The binder covered a mixed surface on the target, a plasmid stabilization system protein from Salegentibacter. Nonpolar side chains from strands and a loop lay beside the aromatic residues of a helix, with charged groups around them. All binding outcomes described here, like the structures, came from computation and were not measured.

The target sequence was: MGFSLKINSSAQLDLKSAIDWYESKQFGLGKRFLNDFENTLIQIQSNPYIFQLENNSRNALLDIFPYLVIFEIDYQEIIILAIFNTHQNPTKKP

The starting design, an 85-residue minibinder, was: MMTAEEAKRIIDEVFEDLYREARKLGSGPEEIRRLRMKYIIKMEVFNQLLEALEDNDEELEEFMEWAMRAFREKKRELQEIIRRR

Predicted complex (target, then binder):
């Protein structure tokens, strides 16, 4: 299955905010967050339908960091909508 | 003041609580959704522990090295509990 993947602008801002926050705690920790996020995207892209559909979107937990990747599937395209954590993104809906 | 050992113990306790909740989990997608939200809420303590350790690079590094191995295993255990329910 060949799914293309896009990260929308809101999710790109979520990602940058998370990376910057973790990097401020320890040099290189933002990189570890990014690696966890990227590995999660690989899992989503390889089999996106195994993640349960909830109100027109799906989510996946990162392996290490306590974040959800919120995405939808539009035909053969995966769209990353948000990267959610209750502390850093309180206005985002899961 | 906060040590890596203390931080590890706090994480262990959070996961033990999540295991107990998973063993009580009812059927259906709503129950899984509720557990996922509880996980995210409870695991905010991870960020608080990073802040508590941020001025001690050695303790923080020890904690993160442990976490990289431990979280994968603990999440796998949580998933297995849900599968068996």
């Amino acid at each position: 299955m060949g799914f293309s993947l896009k990260i929308n602008s809101s999710a790109q801002l979520d990602l940058k905010s998370a990376i910057d926050w973790y990097e401020s705690k320890q040099f290189g920790l933002g990189k570890r967050f990014l690696n966890d996020f990227e590995n999660t995207l690989i899992q989503i892209q390889s089999n996106p339908y195994i993640f349960q559909l909830e109100n027109n979107s799906r989510n996946a937990l990162l392996d290490i960091f306590p974040y959800l990747v919120i995405f939808e599937i539009d035909y053969q395209e995966i769209i990353i909508l948000a990267i959610f954590n209750t502390h850093q993104n309180p206005t985002k809906k899961p | 003041m906060m040590t890596a050992e203390e931080a590890k113990r706090i994480i262990d306790e959070v996961f033990e609580d999540l295991y107990r909740e998973a063993r009580k989990l009812g059927s259906g997608p709503e129950e899984i959704r509720r557990l996922r939200m509880k996980y995210i809420i409870k695991m905010e303590v991870f960020n608080q522990l990073l802040e508590a350790l941020e001025d001690n690079d050695e303790e923080l590094e020890e904690f993160m090295e442990w976490a990289m191995r431990a979280f994968r295993e603990k999440k796998r255990e949580l998933q297995e509990i849900i599968r068996r329910r």

The binder's second helix ran from target Glu54, across Leu61 and Pro66, to Trp21, Tyr22 and Lys25, while its third helix met target Gln26, Leu29, Arg32 and Ile64. Each variant was made from and compared with the parent sequence, meaning the best design up to that point.

The first variant combined Arg36Pro in the second helix with Phe71Leu in the third. Arg36 had formed a salt bridge with target Glu54, hydrogen-bonded to Asn59 and touched Leu68, while Phe71 had rested on target Ile64. The result was a far poorer predicted binder, with no reliable placement on the target. Proline probably both removed the polar contacts and disturbed the helix, although its effect was not isolated.

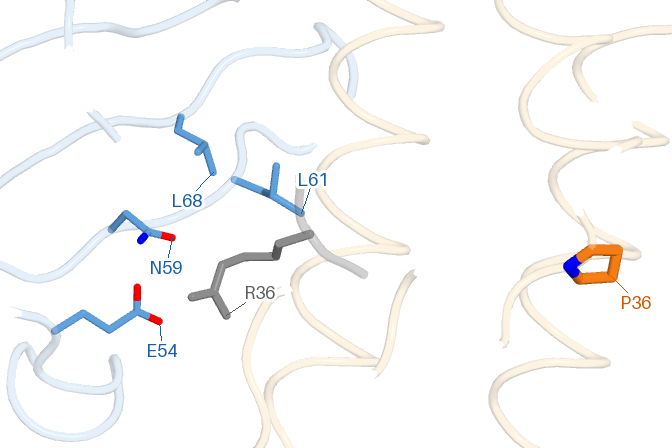
Arg36Pro is overlaid on the parent's pose near target Glu54, Asn59 and Leu68, with the old side chain gray, the new one orange and target residues blue. Only one of the repeated predictions is pictured each time, with dashes for its possible hydrogen bonds; the text counts only contacts that most of the models share.

Pro29Thr and Asn47Trp both altered the second helix. Pro29 had only grazed target Gln52, whereas Asn47 had lain against target Trp21 and Tyr22, hydrogen-bonding to the latter. This variant was a much poorer predicted binder. Its pose was uncertain, perhaps because tryptophan was too large for the space asparagine had occupied.

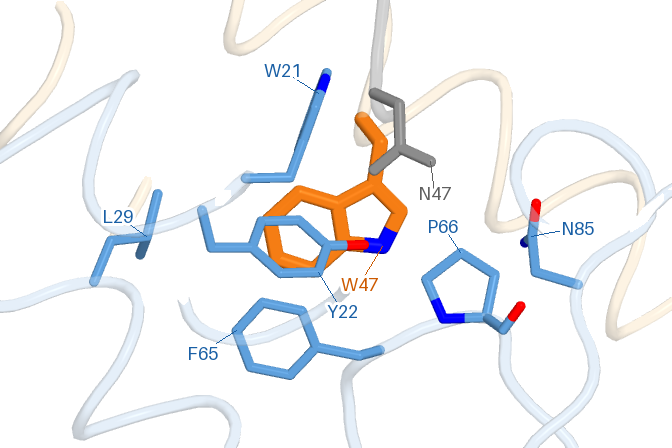
Asn47Trp is overlaid on the parent's pose beside target Trp21, Tyr22 and Pro66.

Met37Tyr, Ile40His and Phe71Leu were introduced together. Met37 had touched target Phe84 and Pro94, Ile40 had sat among target Leu61, Pro66, Tyr67, Leu68 and Phe84, and Phe71 had met target Ile64. The combination gave a poorer predicted binder whose contacts could not be assigned. A polar histidine in that hydrophobic cluster was one plausible cause.

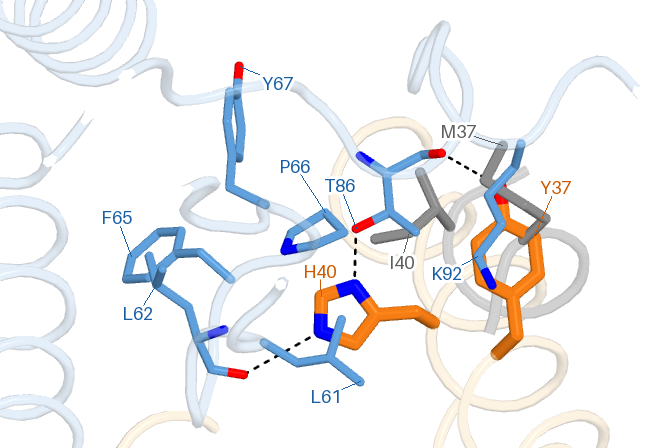
Ile40His and Met37Tyr are shown with target Leu61, Pro66, Tyr67 and Thr86.

Met37Arg changed only the methionine lying against target Phe84 and Pro94. Predicted binding was essentially unchanged, and the parent sequence was retained. The arginine found no consistent partner, suggesting that this position contributed little.

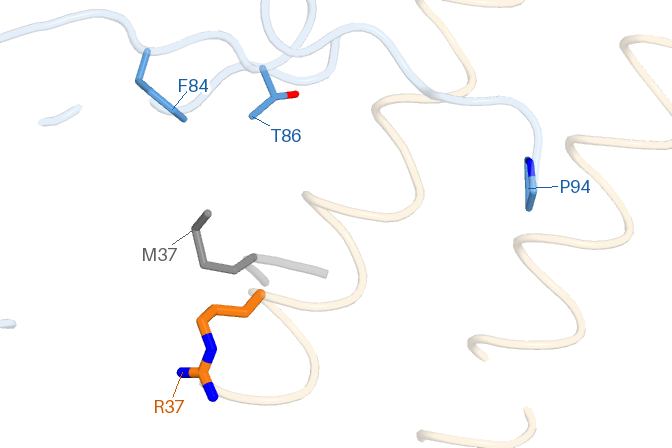
Met37Arg is shown near target Phe84, Thr86 and Pro94.

Another variant carried Leu50Phe, Glu54Arg and Met64Ile. Leu50 had contacted target Tyr22, binder Glu54 had paired with target Lys25, and Met64 had touched target Leu29. It proved a far poorer predicted binder and lacked a dependable pose. Crowding by phenylalanine, repulsion between arginine and lysine, or loss of methionine's reach could each have contributed.

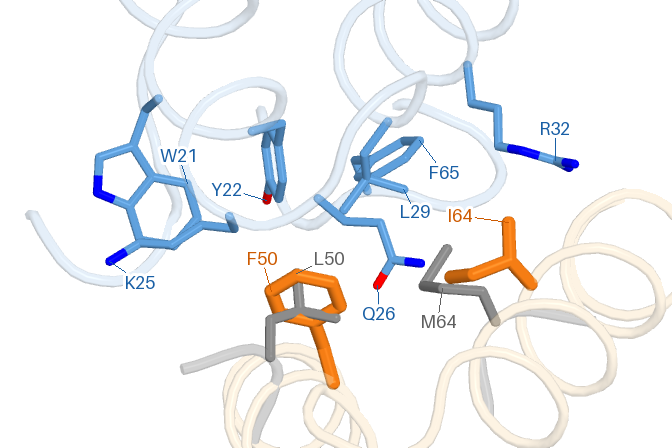
Leu50Phe and Met64Ile appear with target Tyr22, Lys25 and Leu29.

Leu50Pro alone replaced the second-helix leucine facing target Tyr22. The variant was a much poorer predicted binder, and no bound arrangement could be trusted. Proline lacks a backbone amide hydrogen, so it probably distorted the helix as well as removing a nonpolar contact.

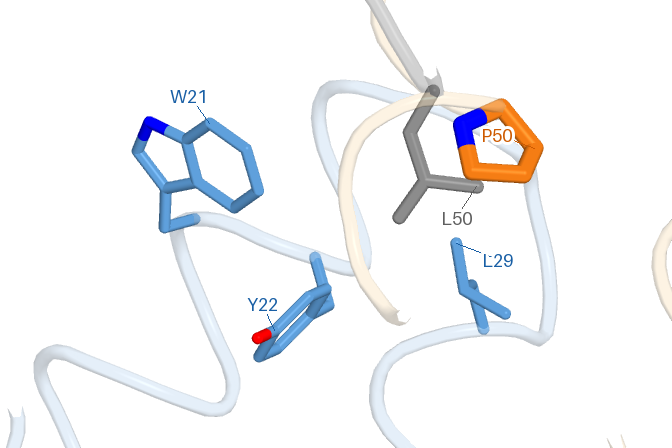
Leu50Pro is overlaid on the parent's pose next to target Trp21, Tyr22 and Leu29.

Arg36Ile was paired with Glu51Asp. Arg36 had engaged target Glu54, Asn59 and Leu68, while Glu51 had leaned on target Trp21 and formed a salt bridge with Lys25. A far poorer predicted binder resulted, without a well-defined pose. Isoleucine could not supply arginine's polar contacts, and the shorter aspartate may have fallen short of the lysine.

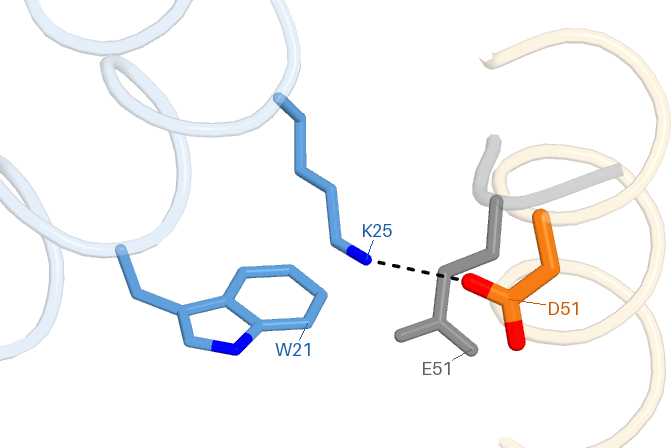
Glu51Asp is shown with target Trp21 and Lys25.

Arg36Ser, Glu54Lys and Glu61Lys changed three charged binder residues. The first two had formed salt bridges with target Glu54 and Lys25, respectively, and the third had brushed target Gln26. This was a far poorer predicted binder that could not be placed with confidence. Removing both bridges, and setting a lysine opposite target Lys25, probably spoiled the charge complementarity.

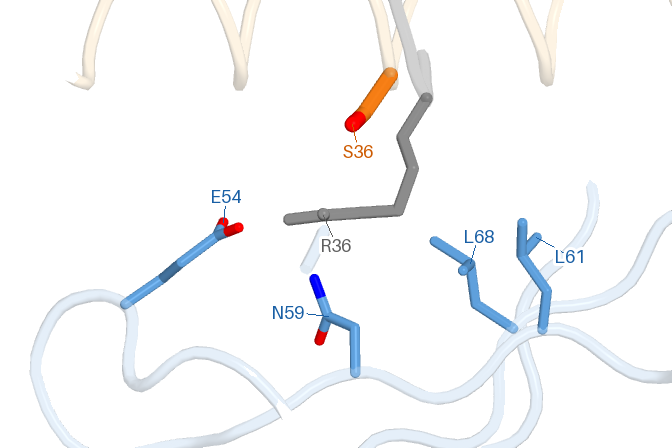
Arg36Ser appears beside target Glu54, Asn59, Leu61 and Leu68.

Arg33Lys and Glu61Asp shortened two side chains while preserving their charges. Arg33 had paired with target Glu54, and Glu61 had scarcely reached target Gln26. The pair made a poorer predicted binder, with an unresolved interface. Reach and geometry may have mattered as well as charge, although neither substitution was tested alone.

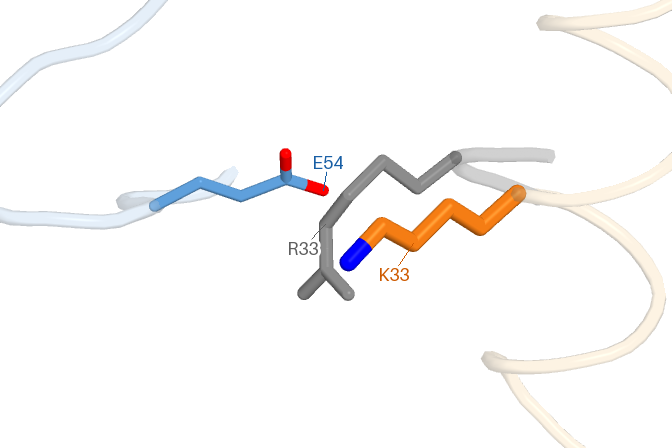
Arg33Lys is shown opposite target Glu54.

Pro29Leu, Leu50Glu and Leu60Gln came next. Pro29 had lain at the fringe by target Gln52, while the two leucines had contacted target Tyr22 and Gln26, respectively. The variant was a much poorer predicted binder. No credible pose emerged, possibly because two nonpolar contact residues had become polar.

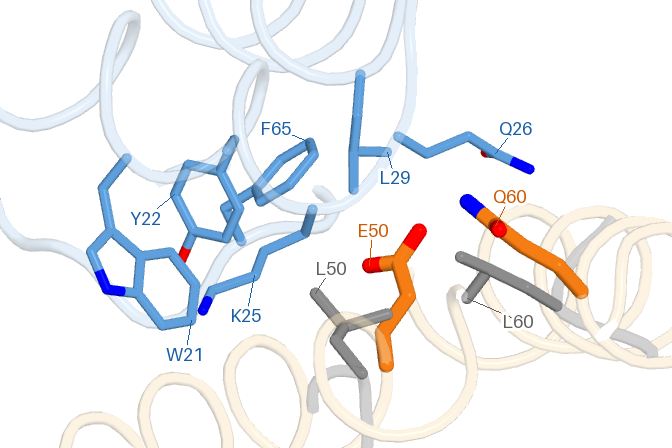
Leu50Glu and Leu60Gln are overlaid on the parent's pose near target Tyr22, Lys25, Gln26 and Leu29.

Leu50Ile exchanged the leucine on target Tyr22 for its isomer. This gave a far better predicted binder, which became the parent sequence. Ile50 touched target Lys25 and Leu29 as well as Tyr22. Elsewhere, the backbone of binder Asp57 gained a hydrogen bond to target Gln26, and binder Met64 reached target Phe65. Branching nearer the backbone apparently fitted this site better and may have let the third helix settle closer.

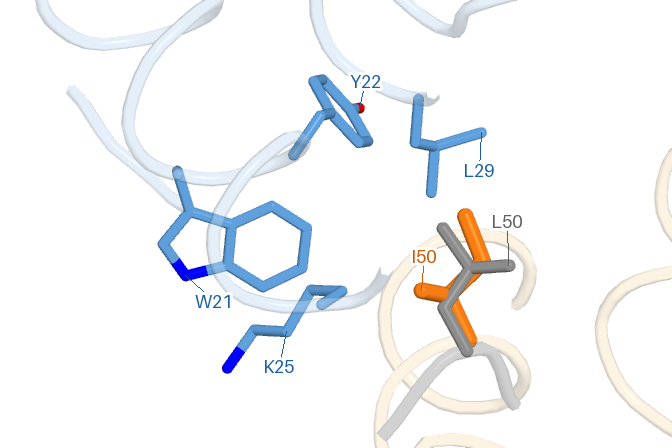
Leu50Ile is shown among target Trp21, Tyr22, Lys25 and Leu29.

Ile41Val trimmed a second-helix residue in marginal contact with target Thr86. The variant was neither a better nor a poorer predicted binder and was not kept. Valine made the same glancing contact, consistent with a peripheral role. Binder Pro29 gained contact with target Gln52, while binder Glu44 lost a hydrogen bond to the backbone of target His87.

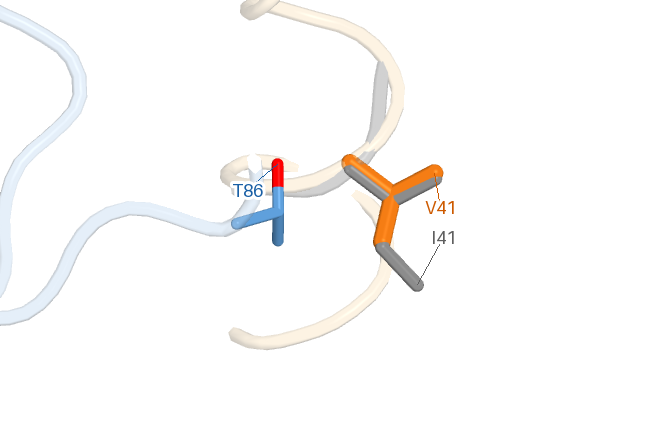
Ile41Val appears next to target Thr86.

Phe46Asp replaced a second-helix ring that had rested against target Phe65 and Pro66. The outcome was a far poorer predicted binder with no convincing pose. A small, charged side chain probably could not cover this nonpolar part of the loop and would have been costly to bury.

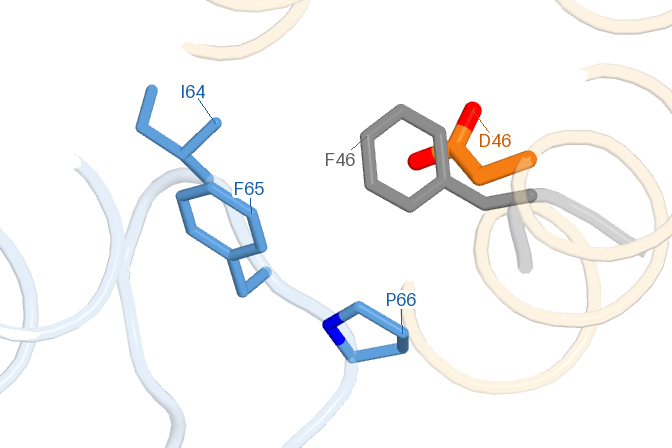
Phe46Asp is shown with target Ile64, Phe65 and Pro66.

Ile40Leu, Met68Glu and Phe71Met spanned both contact helices. Ile40 had occupied the cluster around target Leu61 and Phe84, Met68 had touched target Arg32 and Ile64, and Phe71 had also met Ile64. The variant was a better predicted binder, and all three substitutions were carried forward. Leu40 kept the cluster contacts except Pro66, Met71 stayed on Ile64, and Glu68 added a salt bridge with Arg32. Binder Arg72 reached target Ile64, and Lys75 gained a salt bridge with target Asp63 and a hydrogen bond to the Leu61 backbone, although binder Glu44 lost its bond to the backbone of target His87. The new charge pairs may have helped, but no single substitution could be credited.

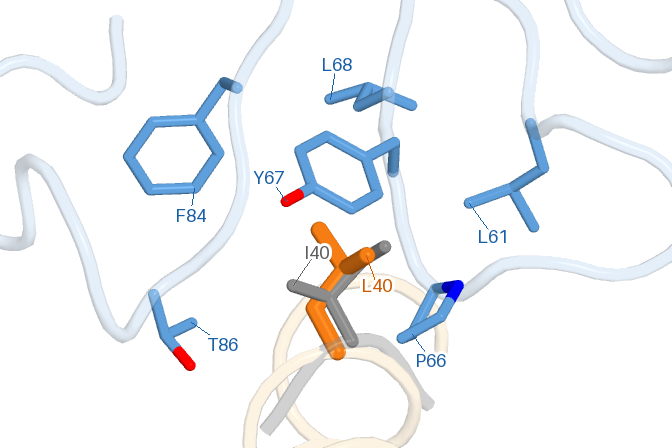
Ile40Leu is shown among target Leu61, Pro66, Tyr67, Leu68 and Phe84.

Arg36Gln was combined with Asn47Leu. Arg36 had made polar contacts with target Glu54 and Asn59 and lain along Leu61 and Leu68, while Asn47 had touched target Trp21 and hydrogen-bonded to Tyr22. Together they produced a much poorer predicted binder, whose placement was doubtful. The likely cost was the loss of a salt bridge, a hydrogen bond or both.

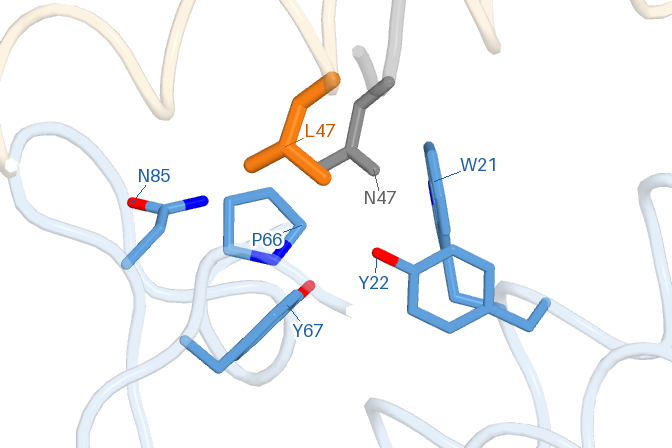
Asn47Leu appears with target Trp21, Tyr22 and Pro66.

Asp57Pro and Met71Leu both lay in the third helix, where the Asp57 backbone had bonded to target Gln26 and Met71 had touched target Ile64. This variant was a better predicted binder and became the parent sequence. Both contacts persisted, and binder Leu40, Glu44 and Met64 gained contacts with target Pro66, Asn85 and Arg32, respectively. Proline may have steadied the start of the helix, but the unchanged partners at the substituted positions offered no clear explanation.

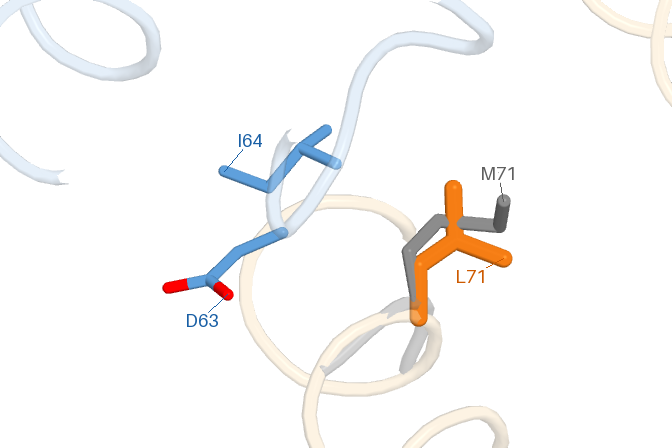
Met71Leu is shown beside target Asp63 and Ile64.

Lys75Asn replaced a third-helix lysine that had bonded to the backbone of target Leu61 and Leu62 and paired with Asp63. The variant was a comparable predicted binder, so lysine was kept. Asn75 hydrogen-bonded to the Asp63 backbone. Binder Tyr39 and Met43 gained contact with target Pro66, and Ile50 with target Trp21, perhaps offsetting the loss of the salt bridge and of the contacts binder Glu44 and Met64 had just acquired.

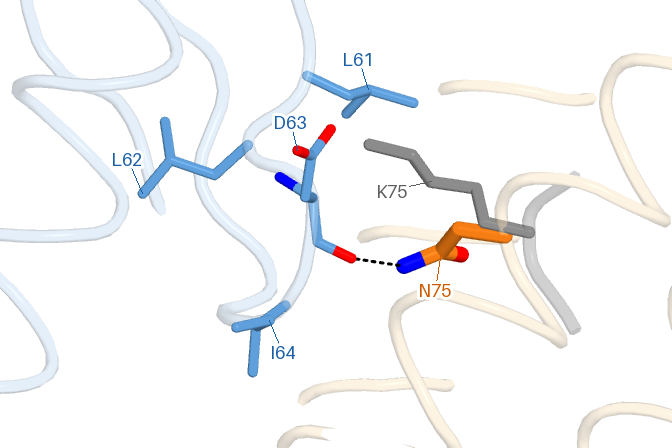
Lys75Asn appears with target Leu61, Leu62, Asp63 and Ile64.

The best design overall carried Ile40Leu, Leu50Ile, Asp57Pro, Met68Glu and Phe71Leu. It was a far better predicted binder than the starting design, with a confidently modelled interface.

Its sequence was: MMTAEEAKRIIDEVFEDLYREARKLGSGPEEIRRLRMKYLIKMEVFNQLIEALEDNPEELEEFMEWAERALREKKRELQEIIRRR

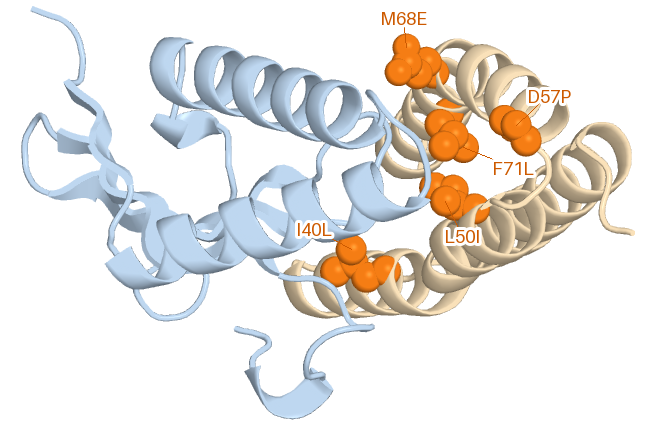
The final complex is shown with the target pale blue, the binder pale orange and side chains differing from the start as orange spheres.

Taken together, the predictions favored a closely fitted nonpolar centre: binder Leu40 among target Leu61, Leu68 and Phe84, Phe46 on target Phe65 and Pro66, and Ile50 against target Tyr22, Lys25 and Leu29. Single substitutions gave the firmest evidence at positions 46 and 50, whereas Leu40, Pro57, Glu68 and Leu71 were supported only in combination. Around this centre, the favored designs kept binder Asn47 hydrogen-bonded to target Tyr22 and matched the target's charges, with Arg33 and Arg36 facing target Glu54, binder Glu51 and Glu54 facing target Lys25, and Glu68 facing target Arg32. Binder positions 37, 41 and 75 each tolerated the single substitution tried there. The predictions argued against proline within the second helix, polar or charged residues at the nonpolar centre and, on the evidence of combined substitutions, bulky rings at positions 47 and 50 or the removal of Arg36.